User: The target is HolC, the chi subunit of DNA polymerase III from Nitrosococcus oceani. Which part of it does this minibinder address?

Target sequence: MTKVDFYLLTSRQPQASKRFTCKLIEKVYRLGHQVYIQVEDQAQAQEMDDLLWTFRQGSFVPHALVNSEEATGTPVLIGYDGEPGGKLELLINLGAEVPAFFSRFQRVAEVIGPDETHRHAGRQRYRYYRDHGCSLETHELNF

Starting binder: MSEAYEFIARKLRRILKPALKQADPGMSEELFVKLIMKKVYRLFAELKDVVDKYADDFKEIIREAWRAQ

Model: The site includes the target's helical Y29, D50, W53, E69 and E70, and the loop from R56 to P62. All structures and outcomes here come from computational prediction, so real binding may differ.

User: The first step is P18Q+A23I+L35I. Binder P18 touches target G58, A23 grazes Y29 and F60, and L35 rests against W53, F60 and P62. Stronger binder, weaker binder or no change?

Model: Much weaker, by prediction, so the start remains the running best. No reliable complex emerges. Isoleucine branches near the backbone and may fit leucine's hydrophobic patch poorly, but the other replacements could be responsible.

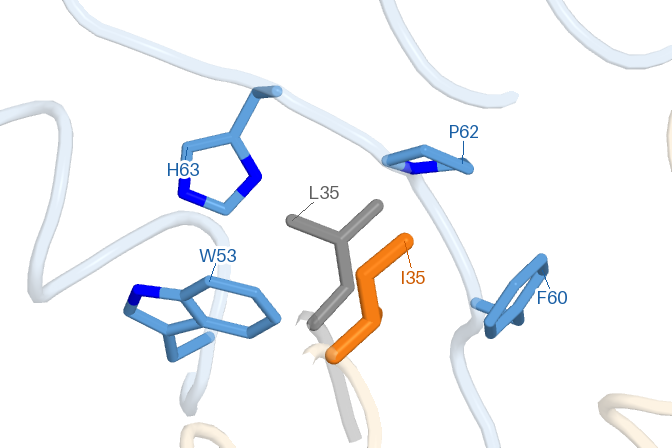
L35I near target W53, F60 and P62, with the old side chain gray, the new one orange and target residues blue. The close-ups each come from a single predicted structure, whose polar contacts are dashed; a bond that most other predictions lack is treated as absent in the text.

User: Binder P18 meets target G58, while K39 lies against W53 and hydrogen-bonds to the backbone of W53, R56, Q57 and S59. Could P18Y+K39Y give a tighter hold?

Model: No, the predicted hold is looser. Y18 spreads onto target S59 and F60, but Y39 keeps its backbone bond only to W53. A tyrosine hydroxyl probably cannot replace a charged amine among backbone carbonyls.

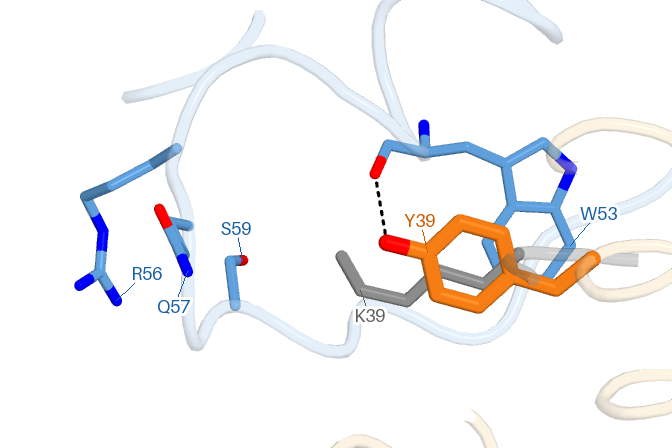
K39Y beside target W53, R56, Q57 and S59.

User: Binder L35 sits in the target's hydrophobic patch, and L43 touches T54. Is L35H+L43A affinity-enhancing, affinity-reducing or neutral?

Model: Strongly affinity-reducing in the model. H35 adds target H63 and a hydrogen bond to T74, but A43 loses steady contact and binder K39 releases R56 and Q57. Burying a polar ring may cost more than its bond repays.

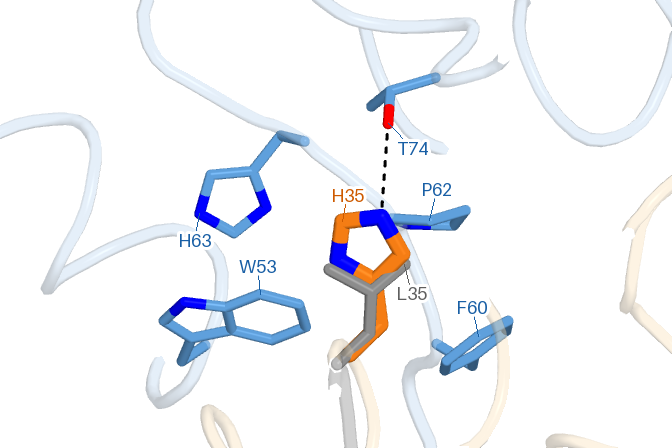
L35H among target W53, F60, P62, H63 and T74.

User: Binder I15 brushes target Q57, Q22 hydrogen-bonds to Y29 and the F60 backbone, and F32 contacts F60. How would you sort I15K+Q22A+F32L?

Model: As a weaker predicted binder. K15 reaches target G58 and L32 retains F60. A22 keeps its backbone bond to Y29 and meets R30, but loses F60, suggesting that glutamine's amide matters.

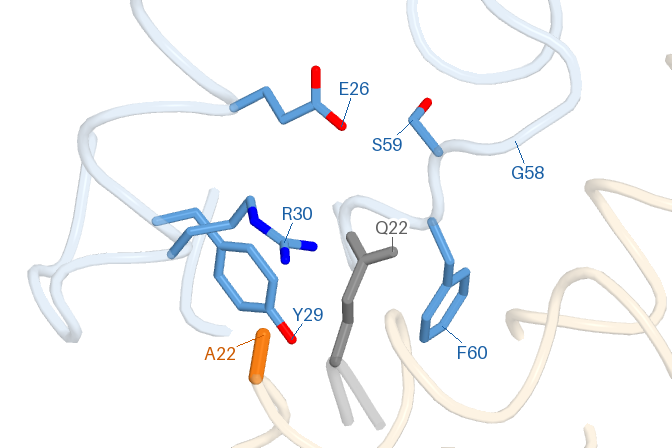
Q22A near target Y29, R30 and F60.

User: Binder P18 touches target G58, K34 forms a salt bridge with E69, and L35 occupies the hydrophobic patch. Might P18Y+K34F+L35Y tighten the grip?

Model: No, it is expected to loosen. Y18 stays on target G58, Y35 adds a bond to T74, and F34 meets E70. However, the salt bridges from binder positions 34 and 38 disappear, and an aromatic ring seems a poor partner for these acids.

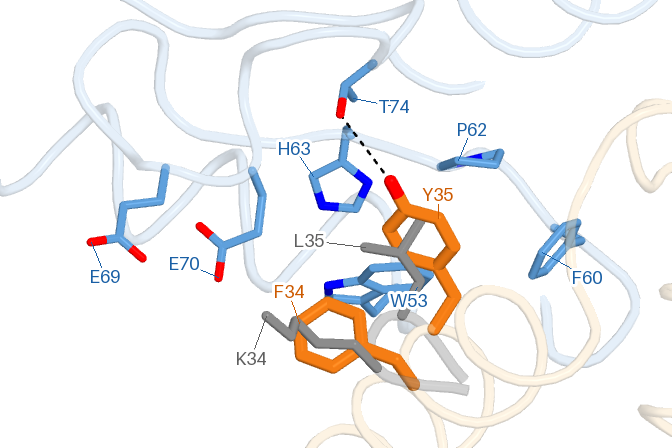
L35Y and K34F near target W53, F60, E69, E70 and T74.

User: Binder K11 only skims target Q57, and P18 lies against G58. How would you classify K11Q+P18M?

Model: Neutral for predicted affinity, so the running best stays. Q11 hydrogen-bonds to target Q57, while M18 scarcely reaches G58. These may offset each other, or neither may matter much.

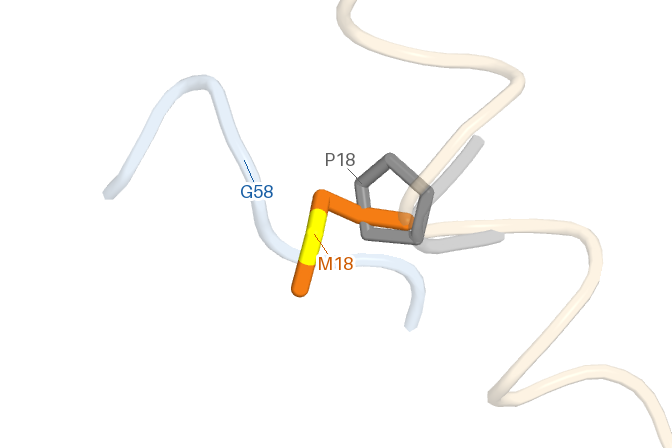
P18M beside target G58.

User: Binder Q22 and K39 bond to the target loop's backbone, and L35 contacts W53, F60 and P62. Is Q22I+L35M+K39W stronger, weaker or unchanged?

Model: Far weaker in the prediction, with no trustworthy placement. Isoleucine cannot make side-chain hydrogen bonds and tryptophan cannot mimic lysine's amine, so lost polar anchoring is plausible.

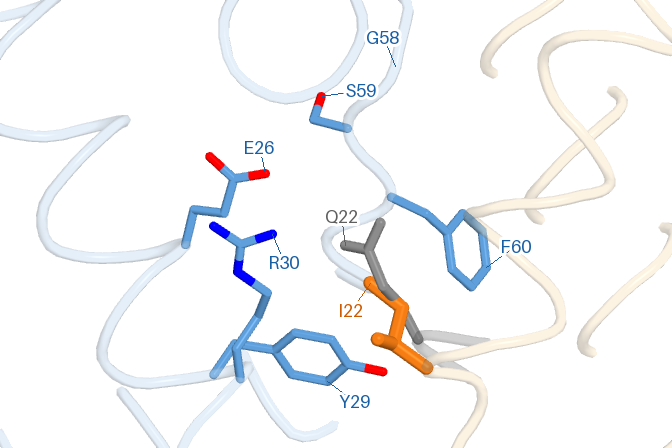
Q22I laid onto the earlier design's pose, near target Y29, S59 and F60.

User: Binder F32 and L35 both press against target F60. Could F32W+L35I hold more tightly?

Model: No, the expected hold is much looser, and the docking is uncertain. Extra bulk or altered branching may spoil the fit around F60. L35I has now accompanied large losses twice, though never alone.

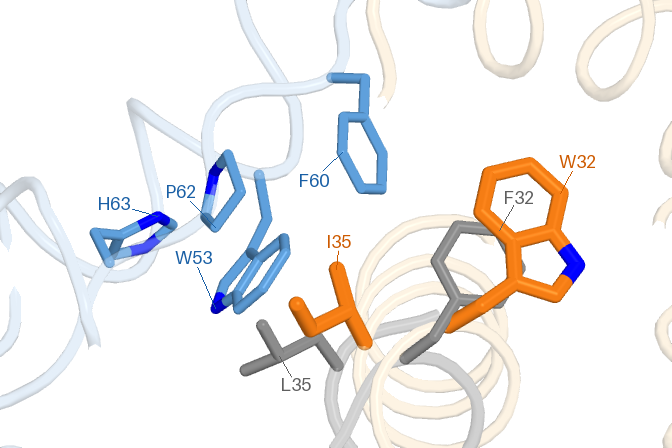
L35I and F32W near target W53, F60 and P62.

User: Binder K38 pairs with target E70, K39 bonds to the loop backbone, and both flank W53. Does K38M+K39M enhance affinity, reduce it or leave it alone?

Model: It sharply reduces predicted affinity, leaving no dependable binding geometry. Methionine resembles lysine's hydrocarbon stem, so at least one of the charged tips probably matters.

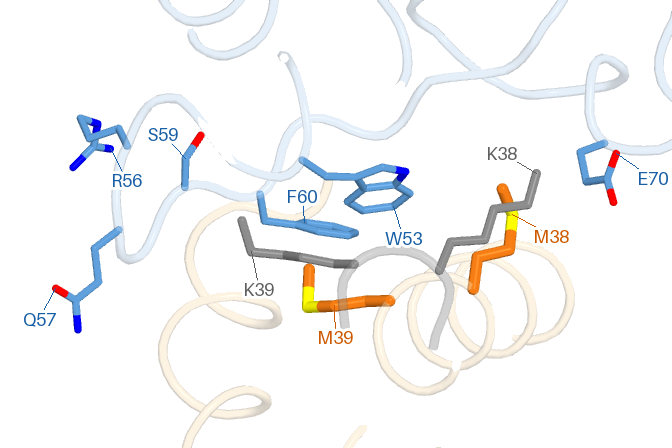
K39M and K38M near target W53, Q57, S59 and E70.

User: Binder L31 touches target E70, while K38 and R42 lie against W53 and form salt bridges with E70 and D50, respectively. Which bin suits L31Y+K38M+R42Y?

Model: Much weaker, as modelled, and the complex is unresolved. Removing positive charges while adding bulky rings may mismatch this acidic surface, but no single cause is isolated.

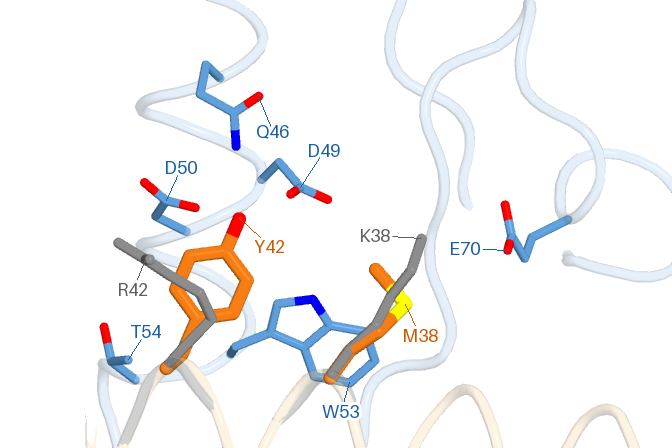
R42Y and K38M laid onto the earlier design's pose, near target D50, W53 and E70.

User: Binder K11 grazes target Q57, and R42 contacts W53 and pairs with D50. Could K11E+R42A tighten the hold?

Model: Yes, the predicted hold is tighter, and this becomes the running best. A42 keeps target W53, E11 has no steady partner, and binder A23 settles against F60. The contacts do not explain the gain, but the D50 salt bridge appears dispensable.

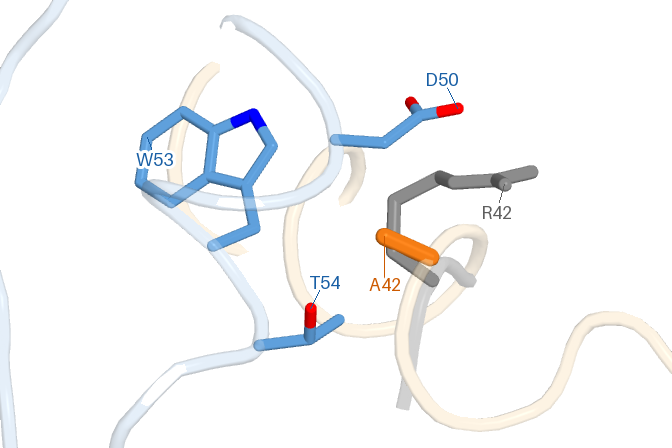
R42A beside target D50, W53 and T54.

User: Binder A23 now touches target F60, K34 pairs with E69, and A42 meets W53. What class is A23K+K34T+A42R?

Model: Affinity-reducing, by prediction. K23 keeps target F60 and R42 recovers the D50 salt bridge, while T34 trades E69 for contact with E70. Losing the E69 pairing may contribute, and restoring arginine does not make up the deficit.

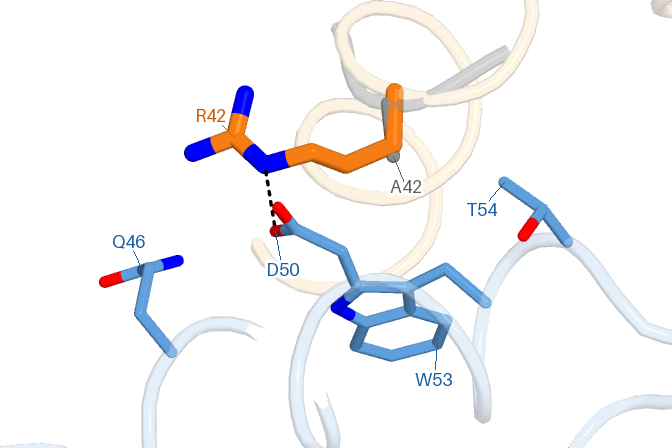
A42R near target D50, W53 and T54.

User: Binder A19 and A23 contact target F60, and K39 bonds to the W53 and S59 backbone. Where does A19T+A23V+K39L fall?

Model: Among the far weaker predicted binders, without a credible docked structure. Leucine's side chain cannot donate hydrogen bonds, and the branched replacements might also crowd target F60.

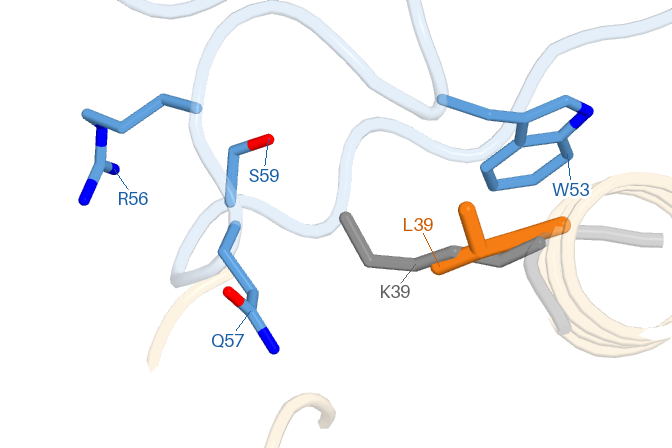
K39L laid onto the earlier design's pose, near target W53, Q57 and S59.

User: Binder E6 has no steady partner, P18 touches target G58, and D24 bonds through its backbone to Y29. Would E6R+P18D+D24L grip more tightly?

Model: Yes, a tighter grip is predicted, making this the running best. R6 stays unengaged and D18 keeps target G58. L24 nestles against Y29 and P75, while binder L31 gains G73 and T74. Added nonpolar contact plausibly helps, though the replacements share the credit.

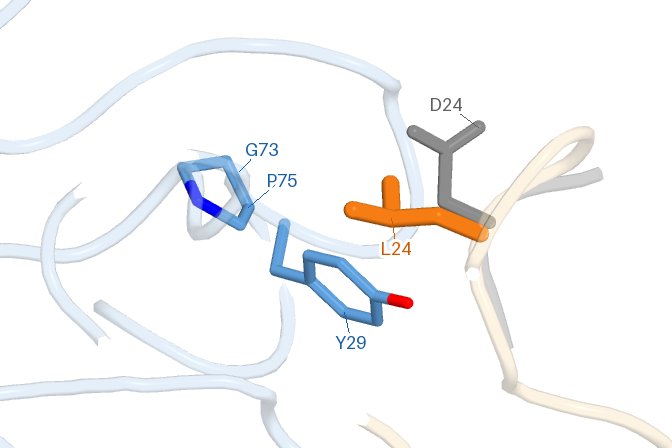
D24L beside target Y29, G73 and P75.

User: Binder E11 now hydrogen-bonds to target Q57, L24 contacts Y29 and P75, and K34 pairs with E69. Is E11D+L24E+K34Y enhancing, reducing or neutral?

Model: Reducing, for computed affinity. The shorter D11 hardly reaches target Q57, and Y34 exchanges the E69 salt bridge for contact with E70. E24 keeps its neighbours, but a charge probably suits their rings less than leucine does.

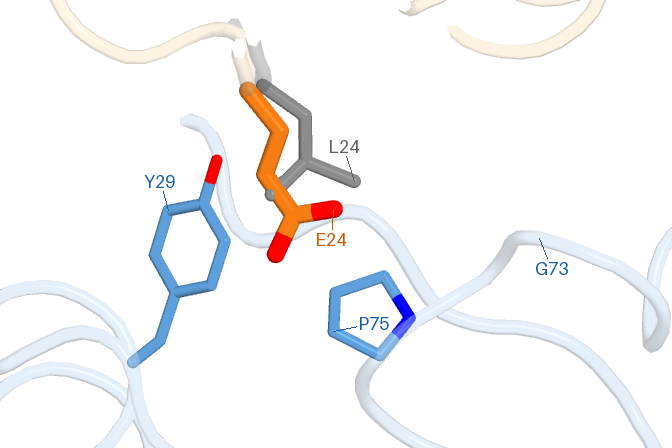
L24E beside target Y29, G73 and P75.

User: Binder K39 bonds to the backbone of target W53, Q57 and S59, and A42 touches W53. Stronger, weaker or unchanged with K39E+A42S?

Model: Much weaker, the prediction says. S42 gains a hydrogen bond to target D50, but E39 merely leans on W53, its backbone bonds gone. A carboxylate likely repels the carbonyl oxygens that attract lysine.

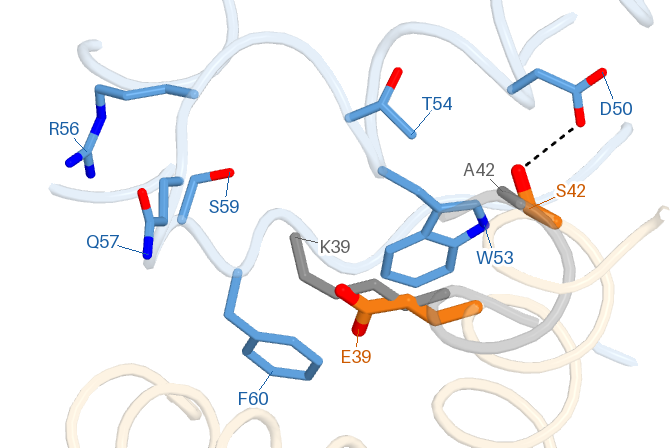
K39E and A42S near target D50, W53, Q57 and S59.

User: Binder Q22 bonds to target Y29 and the G58 and F60 backbone, while K39 grips the same loop. Could Q22R+K39E strengthen the hold?

Model: No, a far looser hold is expected. Both side chains lose their bonds to the loop, and R22 lands near the like-charged target R30, probably adding repulsion.

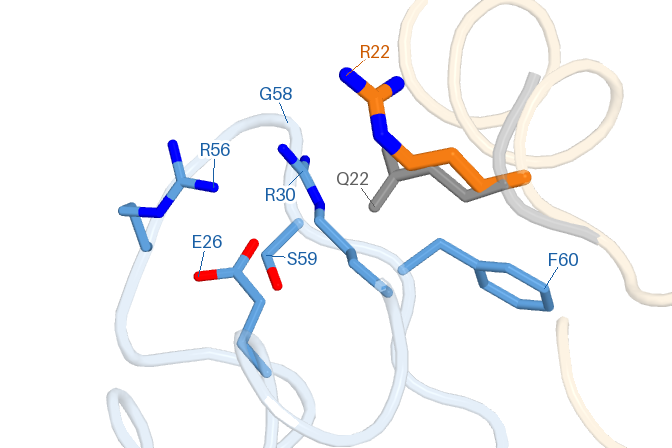
Q22R near target R30, G58, S59 and F60.

User: Which design comes out best, and what does this target want?

Model: The best carries E6R+K11E+P18D+D24L+R42A. It is predicted to bind far better than the start, with a confidently modelled interface.

Final binder: MSEAYRFIARELRRILKDALKQALPGMSEELFVKLIMKKVYALFAELKDVVDKYADDFKEIIREAWRAQ

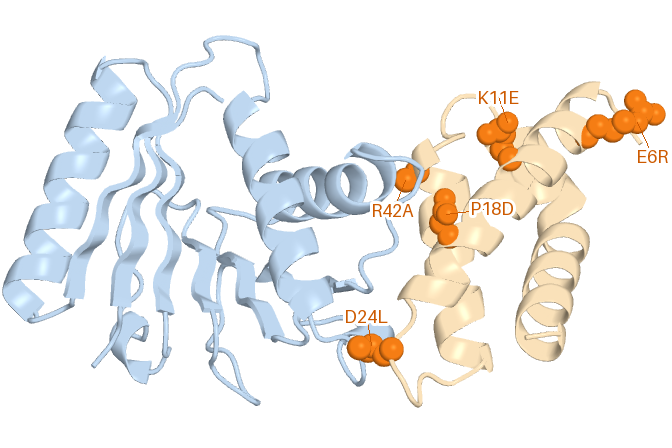
The whole final complex, target pale blue and binder pale orange, with side chains that differ from the start as orange spheres.

The predictions favor a hydrophobic centre held by polar anchors. Binder L35 covers target W53, F60 and P62, supported by A19, M27, F32 and I36. Binder K39 and Q22 supply an amine and an amide to the target loop's backbone, while K34 and K38 offer positive charges to E69 and E70. Every variant altering position 22, 34, 35, 38 or 39 fares worse, although always with other replacements present.

At the edges, the favored design has leucine at binder position 24 against target Y29 and P75, glutamate at 11 reaching Q57, and a small alanine at 42 beside W53. The predictions argue against reshaping L35, neutralizing the lysine anchors, placing an acid at 39, or giving up the loop's backbone bonds for new contacts elsewhere.